Engineer: The target is restriction subunit R of a type I restriction-modification system from Gammaproteobacteria: MAVNKHAQAYYGVFKKELPEVFVVKDVQVQDKWTKLAFDVDNIIVKAVAENSLNPQDIEKVVKTSLLPLLFTACREIGAGMNQVNRIVETIIQILRVGLMKS

The starting nanobody, numbered sequentially, is: QVQLVESGGGVVQAGGSLRLSCAASGSLSNNYVVAWYRQAPGNVRRLVAAINLRDGATNYEDSVRGRFTISRDNAENTVSLQMNSLKPEDTAIYYCNVKEYRGPFGLRNLSWGQGTQVTVSS

Folding the sequences together gives this model.
Amino acid sequence: MAVNKHAQAYYGVFKKELPEVFVVKDVQVQDKWTKLAFDVDNIIVKAVAENSLNPQDIEKVVKTSLLPLLFTACREIGAGMNQVNRIVETIIQILRVGLMKS
Amino acid sequence: QVQLVESGGGVVQAGGSLRLSCAASGSLSNNYVVAWYRQAPGNVRRLVAAINLRDGATNYEDSVRGRFTISRDNAENTVSLQMNSLKPEDTAIYYCNVKEYRGPFGLRNLSWGQGTQVTVSS
Repeated sequence: MAVNKHAQAYYGVFKKELPEVFVVKDVQVQDKWTKLAFDVDNIIVKAVAENSLNPQDIEKVVKTSLLPLLFTACREIGAGMNQVNRIVETIIQILRVGLMKS
Repeated sequence: QVQLVESGGGVVQAGGSLRLSCAASGSLSNNYVVAWYRQAPGNVRRLVAAINLRDGATNYEDSVRGRFTISRDNAENTVSLQMNSLKPEDTAIYYCNVKEYRGPFGLRNLSWGQGTQVTVSS
């Protein structure tokens, strides 16, 4: 299956912001965060499709949807809301760049 | 809850070896990842090596790969870092760290040791 470049970018954000998760190679953990990256991409694709007329609504919908998703994963590993917010804001910046090109 | 005590630090000439040990106050669970970090003066703390106690899988910083070996000694309830071919740039305070698996997303920090100084003179 071809690697999704958008999901790959989100996985990169997780590795950068949560380096302690990836301190050892663990395929099961890596697979779980990869699936989370695809879930993020699915949320963004859906938000873009449903709100194409107002880019500011896209960002609001994405942020509102990502917070509970990422909080669940981050709470398990003991990451705080500051880390969750940094991940969300970095993903929003990636989205902004993509929206400006379209 | 887990208390960690590092030992084995000291001063050694370049090319020499040291063995660091990390002793835990309780049993080291197979659900733990034990890591060594180091911090040189004026720098951030960086990962050196880690071992997953469930399956023995390891990870090493590129600059130490082939020179350092992390291992578990079940009889001593310790994790050790064998440091060979030491260089002046290995000079740092070395810290032991334990992380614990808490669910499918992986690890959270459980404990840090106090640190042990390693000094490599030329």

Analyst: All structures and outcomes here are computed predictions, not measurements.

Engineer: How does the first trial, V33D, rate as a change to the binder?

Analyst: Very harmful, by prediction. V33 in CDR1 rests against target V24, and with aspartate the binder has no reliable placement. A charge probably suits that nonpolar contact poorly.

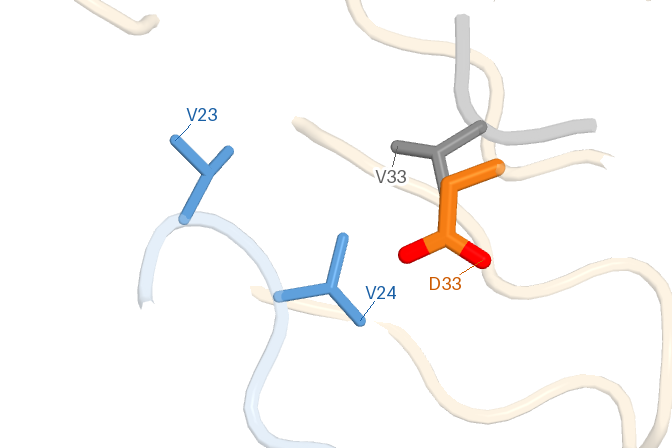
V33D beside target V23 and V24, with the old side chain gray, the new one orange and target residues blue. Each close-up shows one of several predicted models, with close polar atoms joined by dashes; the text goes by what most predictions agree on, which may be fewer bonds.

Engineer: Which way does affinity move with G103H?

Analyst: Downward, in the model. G103 in CDR3 only grazes target E76, and histidine leaves the binding position uncertain. The loop may need glycine's small size or backbone freedom.

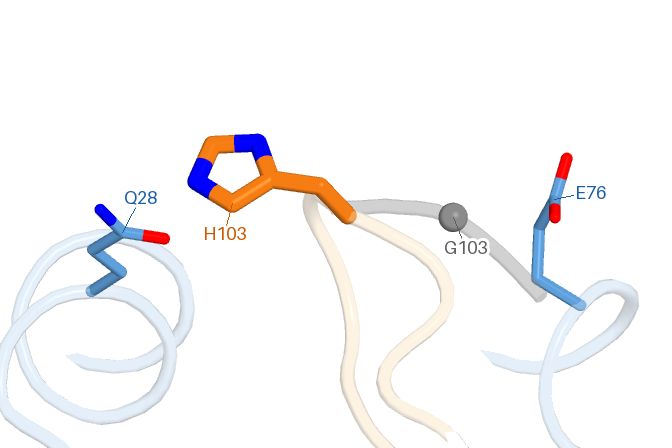
G103H with target Q28 and E76.

Engineer: Would a variant with A57E, P104N and G106M outcompete the template, our best design so far?

Analyst: No, it is predicted to lose badly. A57 in CDR2 has no lasting contact, while in CDR3, P104 lies against target K32 and E76 and G106 brushes V29 and I77. The variant finds no dependable fit, and no single change can be blamed.

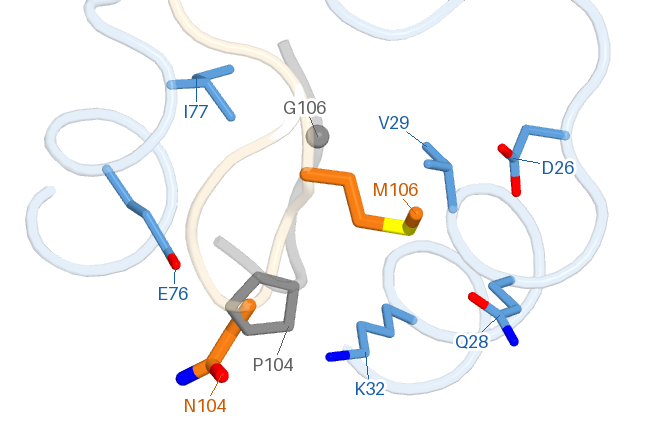
P104N and G106M with target D26, Q28, V29, K32, E76 and I77.

Engineer: Where does binding go with K99R and F105Y?

Analyst: Sharply downward, as computed, with no settled arrangement. In the template's CDR3, K99 meets target E20 and V23. F105 nestles among K32, W33, L36, A73 and E76, its backbone hydrogen-bonding to W33 and E76. Both changes look conservative, but either could disturb a close fit.

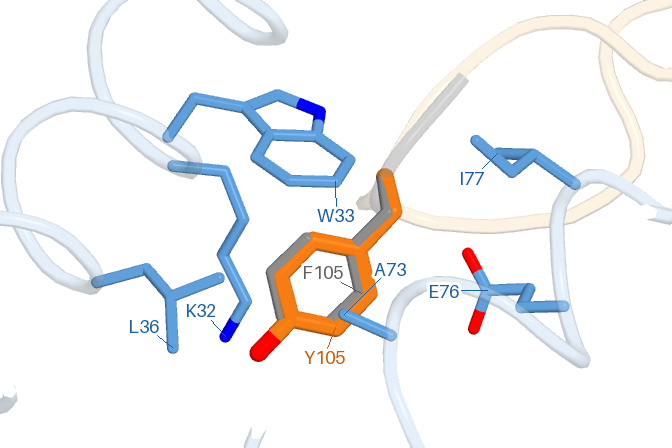
F105Y with target K32, W33, L36, A73, E76 and I77.

Engineer: How does a variant with N59F, K99R and Y101W compare?

Analyst: It is expected to bind far more weakly, and its placement is unresolved. N59 in CDR2 hydrogen-bonds to the backbone of target V23, and Y101 in CDR3 to D26. Phenylalanine cannot make the first bond and tryptophan lacks tyrosine's hydroxyl, though K99R could also contribute.

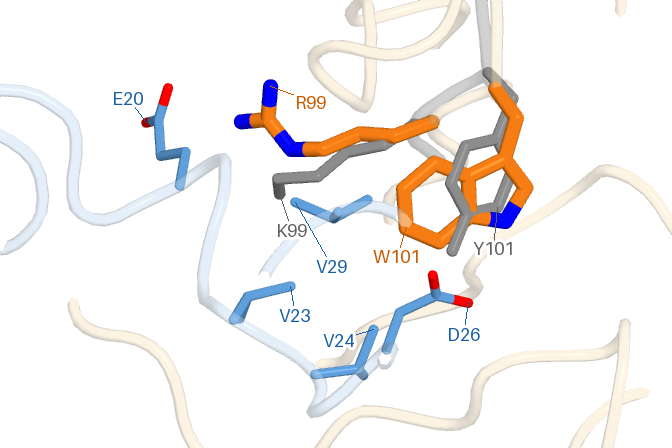
Y101W and K99R with target E20, V23, V24, D26 and V29.

Engineer: How would you rate K99R with P104E?

Analyst: Harmful, the prediction says, with no trustworthy fit. Glutamate removes proline's rigidity and could face both attraction from target K32 and repulsion from E76. K99R keeps appearing in losses, but always in company, so it is only a suspect.

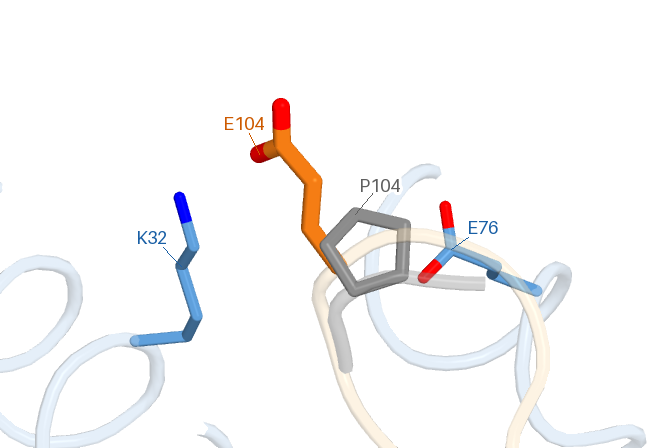
P104E with target K32 and E76.

Engineer: What does F105I do to affinity?

Analyst: Predicted affinity falls steeply, and the binder cannot be placed with confidence. Isoleucine is hydrophobic too, so the site around target W33 and A73 seems to need a flat aromatic ring.

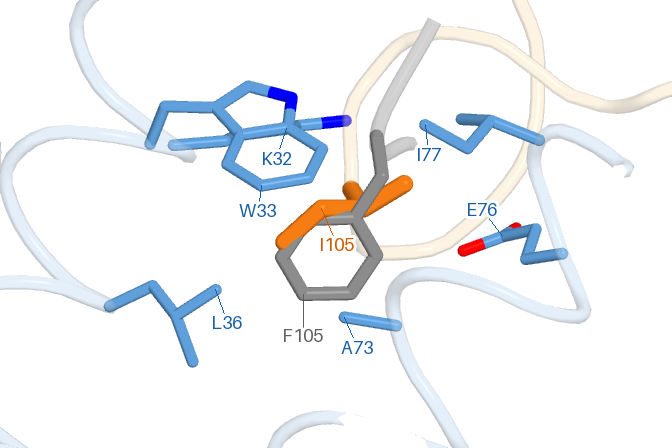
F105I with target K32, W33, L36, A73, E76 and I77.

Engineer: Would F105Y, L107Y and N109D together beat the template?

Analyst: Yes, the model favors them, and they become the template. Y105 keeps phenylalanine's backbone bonds and its contacts except target L36, so tyrosine can fit here. L107 only skimmed the target, whereas Y107 hydrogen-bonds to D26. D109 has no lasting contact. Binder R108 gains target G78, while binder K99, Y101 and P104 lose some contact. The new bond may help, but the credit cannot be divided.

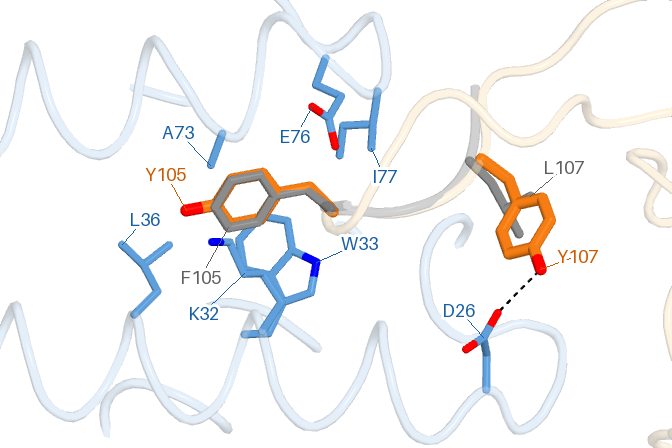
F105Y and L107Y with target D26, K32, W33, L36, A73, E76 and I77.

Engineer: Which way does binding move with G103K?

Analyst: Far downward, by prediction. Lysine still only grazes target E76, forming no salt bridge. Binder Y101 and R108 gain contacts, but N59 loses packing against target V23 and Y105 loses its backbone bond to E76. As with histidine, replacing this glycine may distort the loop.

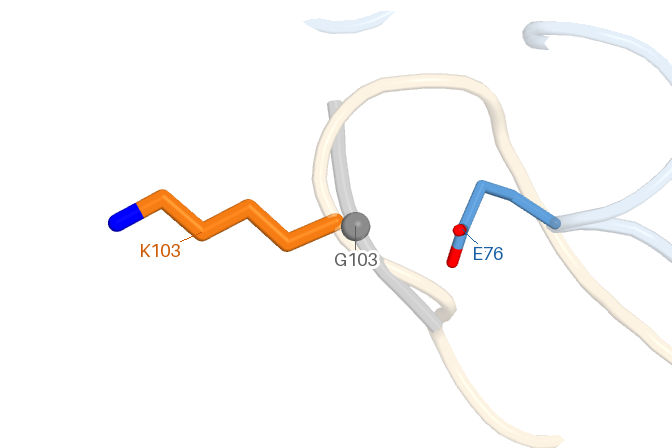
G103K with target E76.

Engineer: How do N59F, G103Y and Y107F together compare with the template?

Analyst: Modelled binding is much weaker, with no clear placement. The phenylalanines cannot make the side-chain hydrogen bonds to target V23's backbone and D26, and G103 is replaced again. Any of these could be responsible.

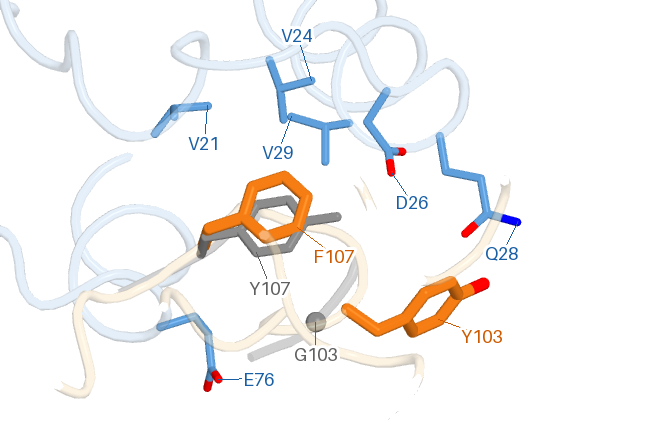
Y107F and G103Y with target V21, V24, D26, Q28, V29 and E76.

Engineer: How do V33P, G106M and R108L rate?

Analyst: Predicted to be very harmful, leaving the fit undetermined. Proline constrains the backbone beside target V24, methionine adds bulk near V29, E76 and I77, and leucine removes a CDR3 charge beside I77 and G78. Their effects cannot be separated.

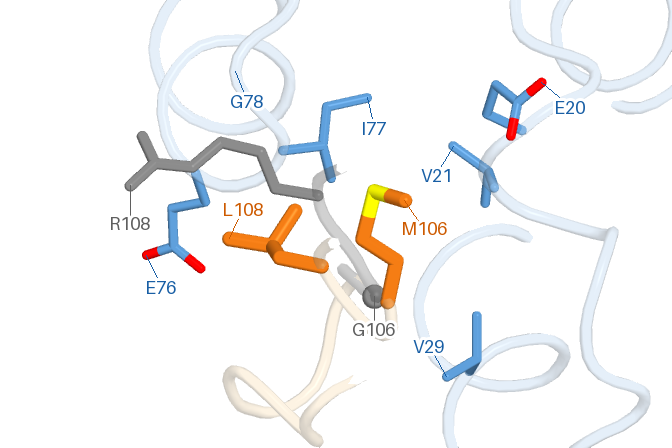
G106M and R108L with target E20, V21, V29, E76, I77 and G78.

Engineer: Which direction does affinity take with R102S?

Analyst: Upward, as computed, so S102 joins the template. In CDR3, R102 leaned against target E76. Serine hydrogen-bonds to that residue's backbone, and binder R108 gains a bond to it too. A short polar side chain may let the loop settle better.

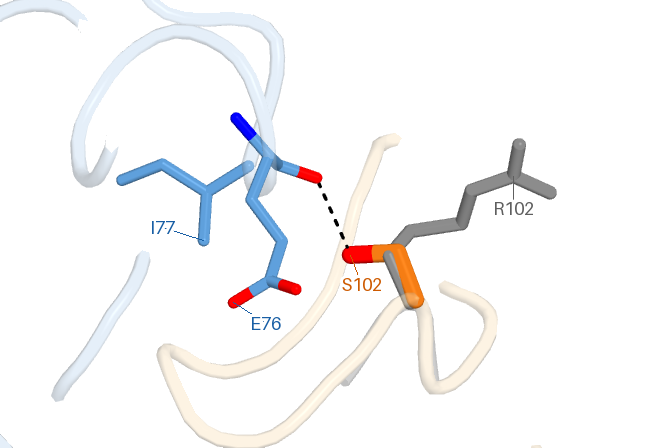
R102S with target E76 and I77.

Engineer: Would G106L outcompete the template?

Analyst: No, it is expected to lose heavily, with no convincing fit. G106 lies just against target V29 and I77. Even beside these nonpolar residues, there may be no room for leucine, which would fit the losses involving methionine.

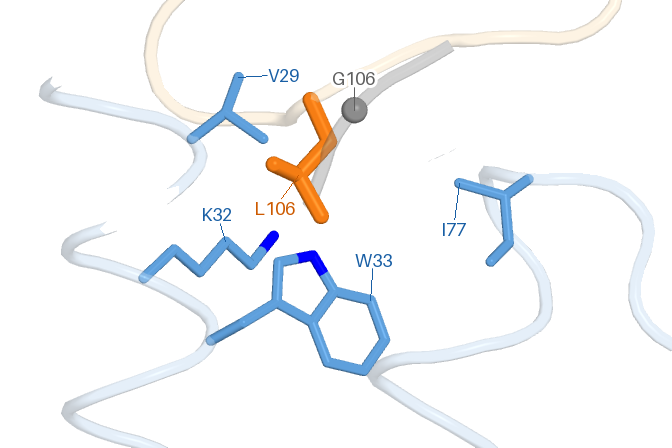
G106L with target V29, K32, W33 and I77.

Engineer: Where does binding go with Y101G and Y107L?

Analyst: Upward in the prediction, and both changes are kept. Y101 had no steady contact by now, nor does glycine. Restoring L107 trades the bond to target D26 for nonpolar contact with V21 and I77, and the binder shifts. Its V33 moves from target V24 to V23, framework Y37 bonds to G78's backbone, and framework R46 reaches N82. Binder L47 loses its V23 contact, and N59 its bond there. The D26 bond is dispensable in this arrangement, though neither change alone can claim the gain.

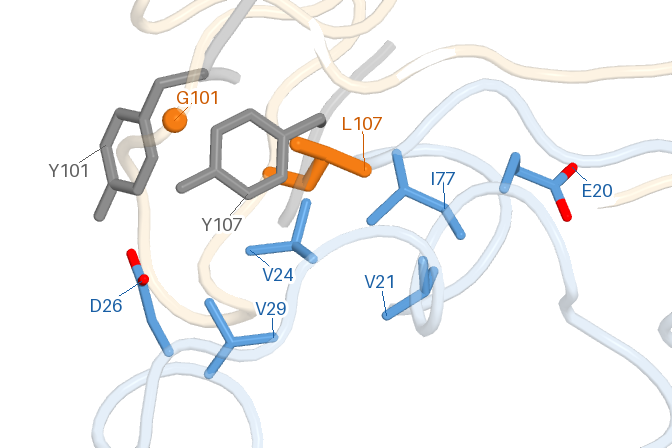
Y107L and Y101G with target E20, V21, V24, D26, V29 and I77.

Engineer: How does the R108L variant bind compared with the template?

Analyst: More weakly, in the model. R108 now forms a salt bridge with target E76. Leucine still touches E76 but cannot pair with its charge, which probably explains the loss.

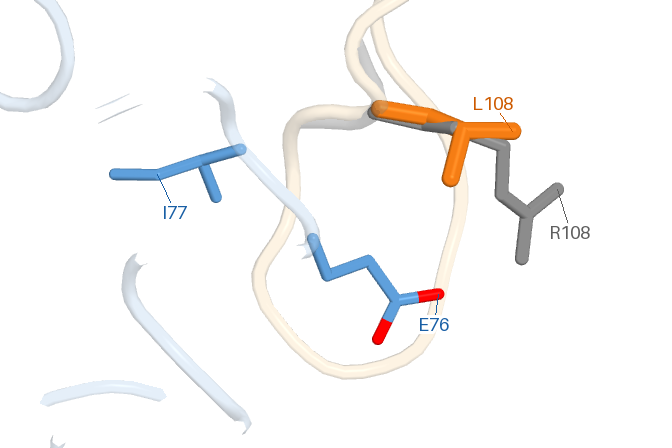
R108L with target E76 and I77.

Engineer: How does N52R rate?

Analyst: Very harmful, by prediction. N52 in CDR2 sits against target V23 and hydrogen-bonds to its backbone. With arginine the placement becomes uncertain, perhaps because it is too long for that close bond.

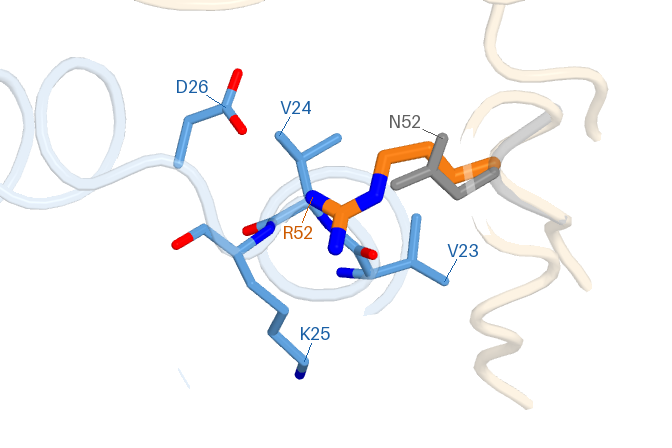
N52R, laid onto the earlier design's pose, with target V23, V24, K25 and D26.

Engineer: Which design is best overall?

Analyst: The one carrying Y101G, R102S, F105Y and N109D, predicted to bind far better than the start and with a confident interface: QVQLVESGGGVVQAGGSLRLSCAASGSLSNNYVVAWYRQAPGNVRRLVAAINLRDGATNYEDSVRGRFTISRDNAENTVSLQMNSLKPEDTAIYYCNVKEGSGPYGLRDLSWGQGTQVTVSS

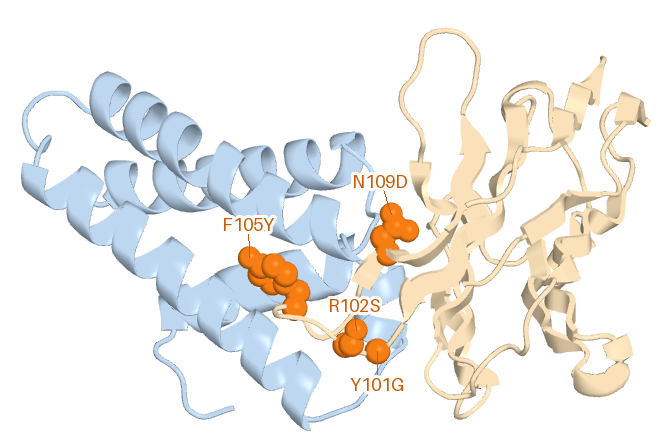
The final complex, with the target pale blue, the binder pale orange and side chains that differ from the start as orange spheres.

Engineer: What does this target want from a binder?

Analyst: The predictions favor a CDR3 fitted against the target's helices: an aromatic ring at binder position 105 against W33, A73 and E76, leucine at 107 against V21 and I77, and arginine at 108 pairing with E76. Serine is preferred to arginine at 102. Binder K99 bonds to target I77's backbone, and D109 makes a backbone-to-backbone bond with E76.

Around target P19 to V23, they favor nonpolar V33 and L47 on the binder, with N52 and N59 as short polar partners for the target's backbone. In the framework, Y37 bonds to target E20 and G78, and D62 pairs with K16.

They argue against replacing the binder's glycines at 103 and 106, or putting aspartate at 33, arginine at 52, isoleucine at 105 or leucine at 108.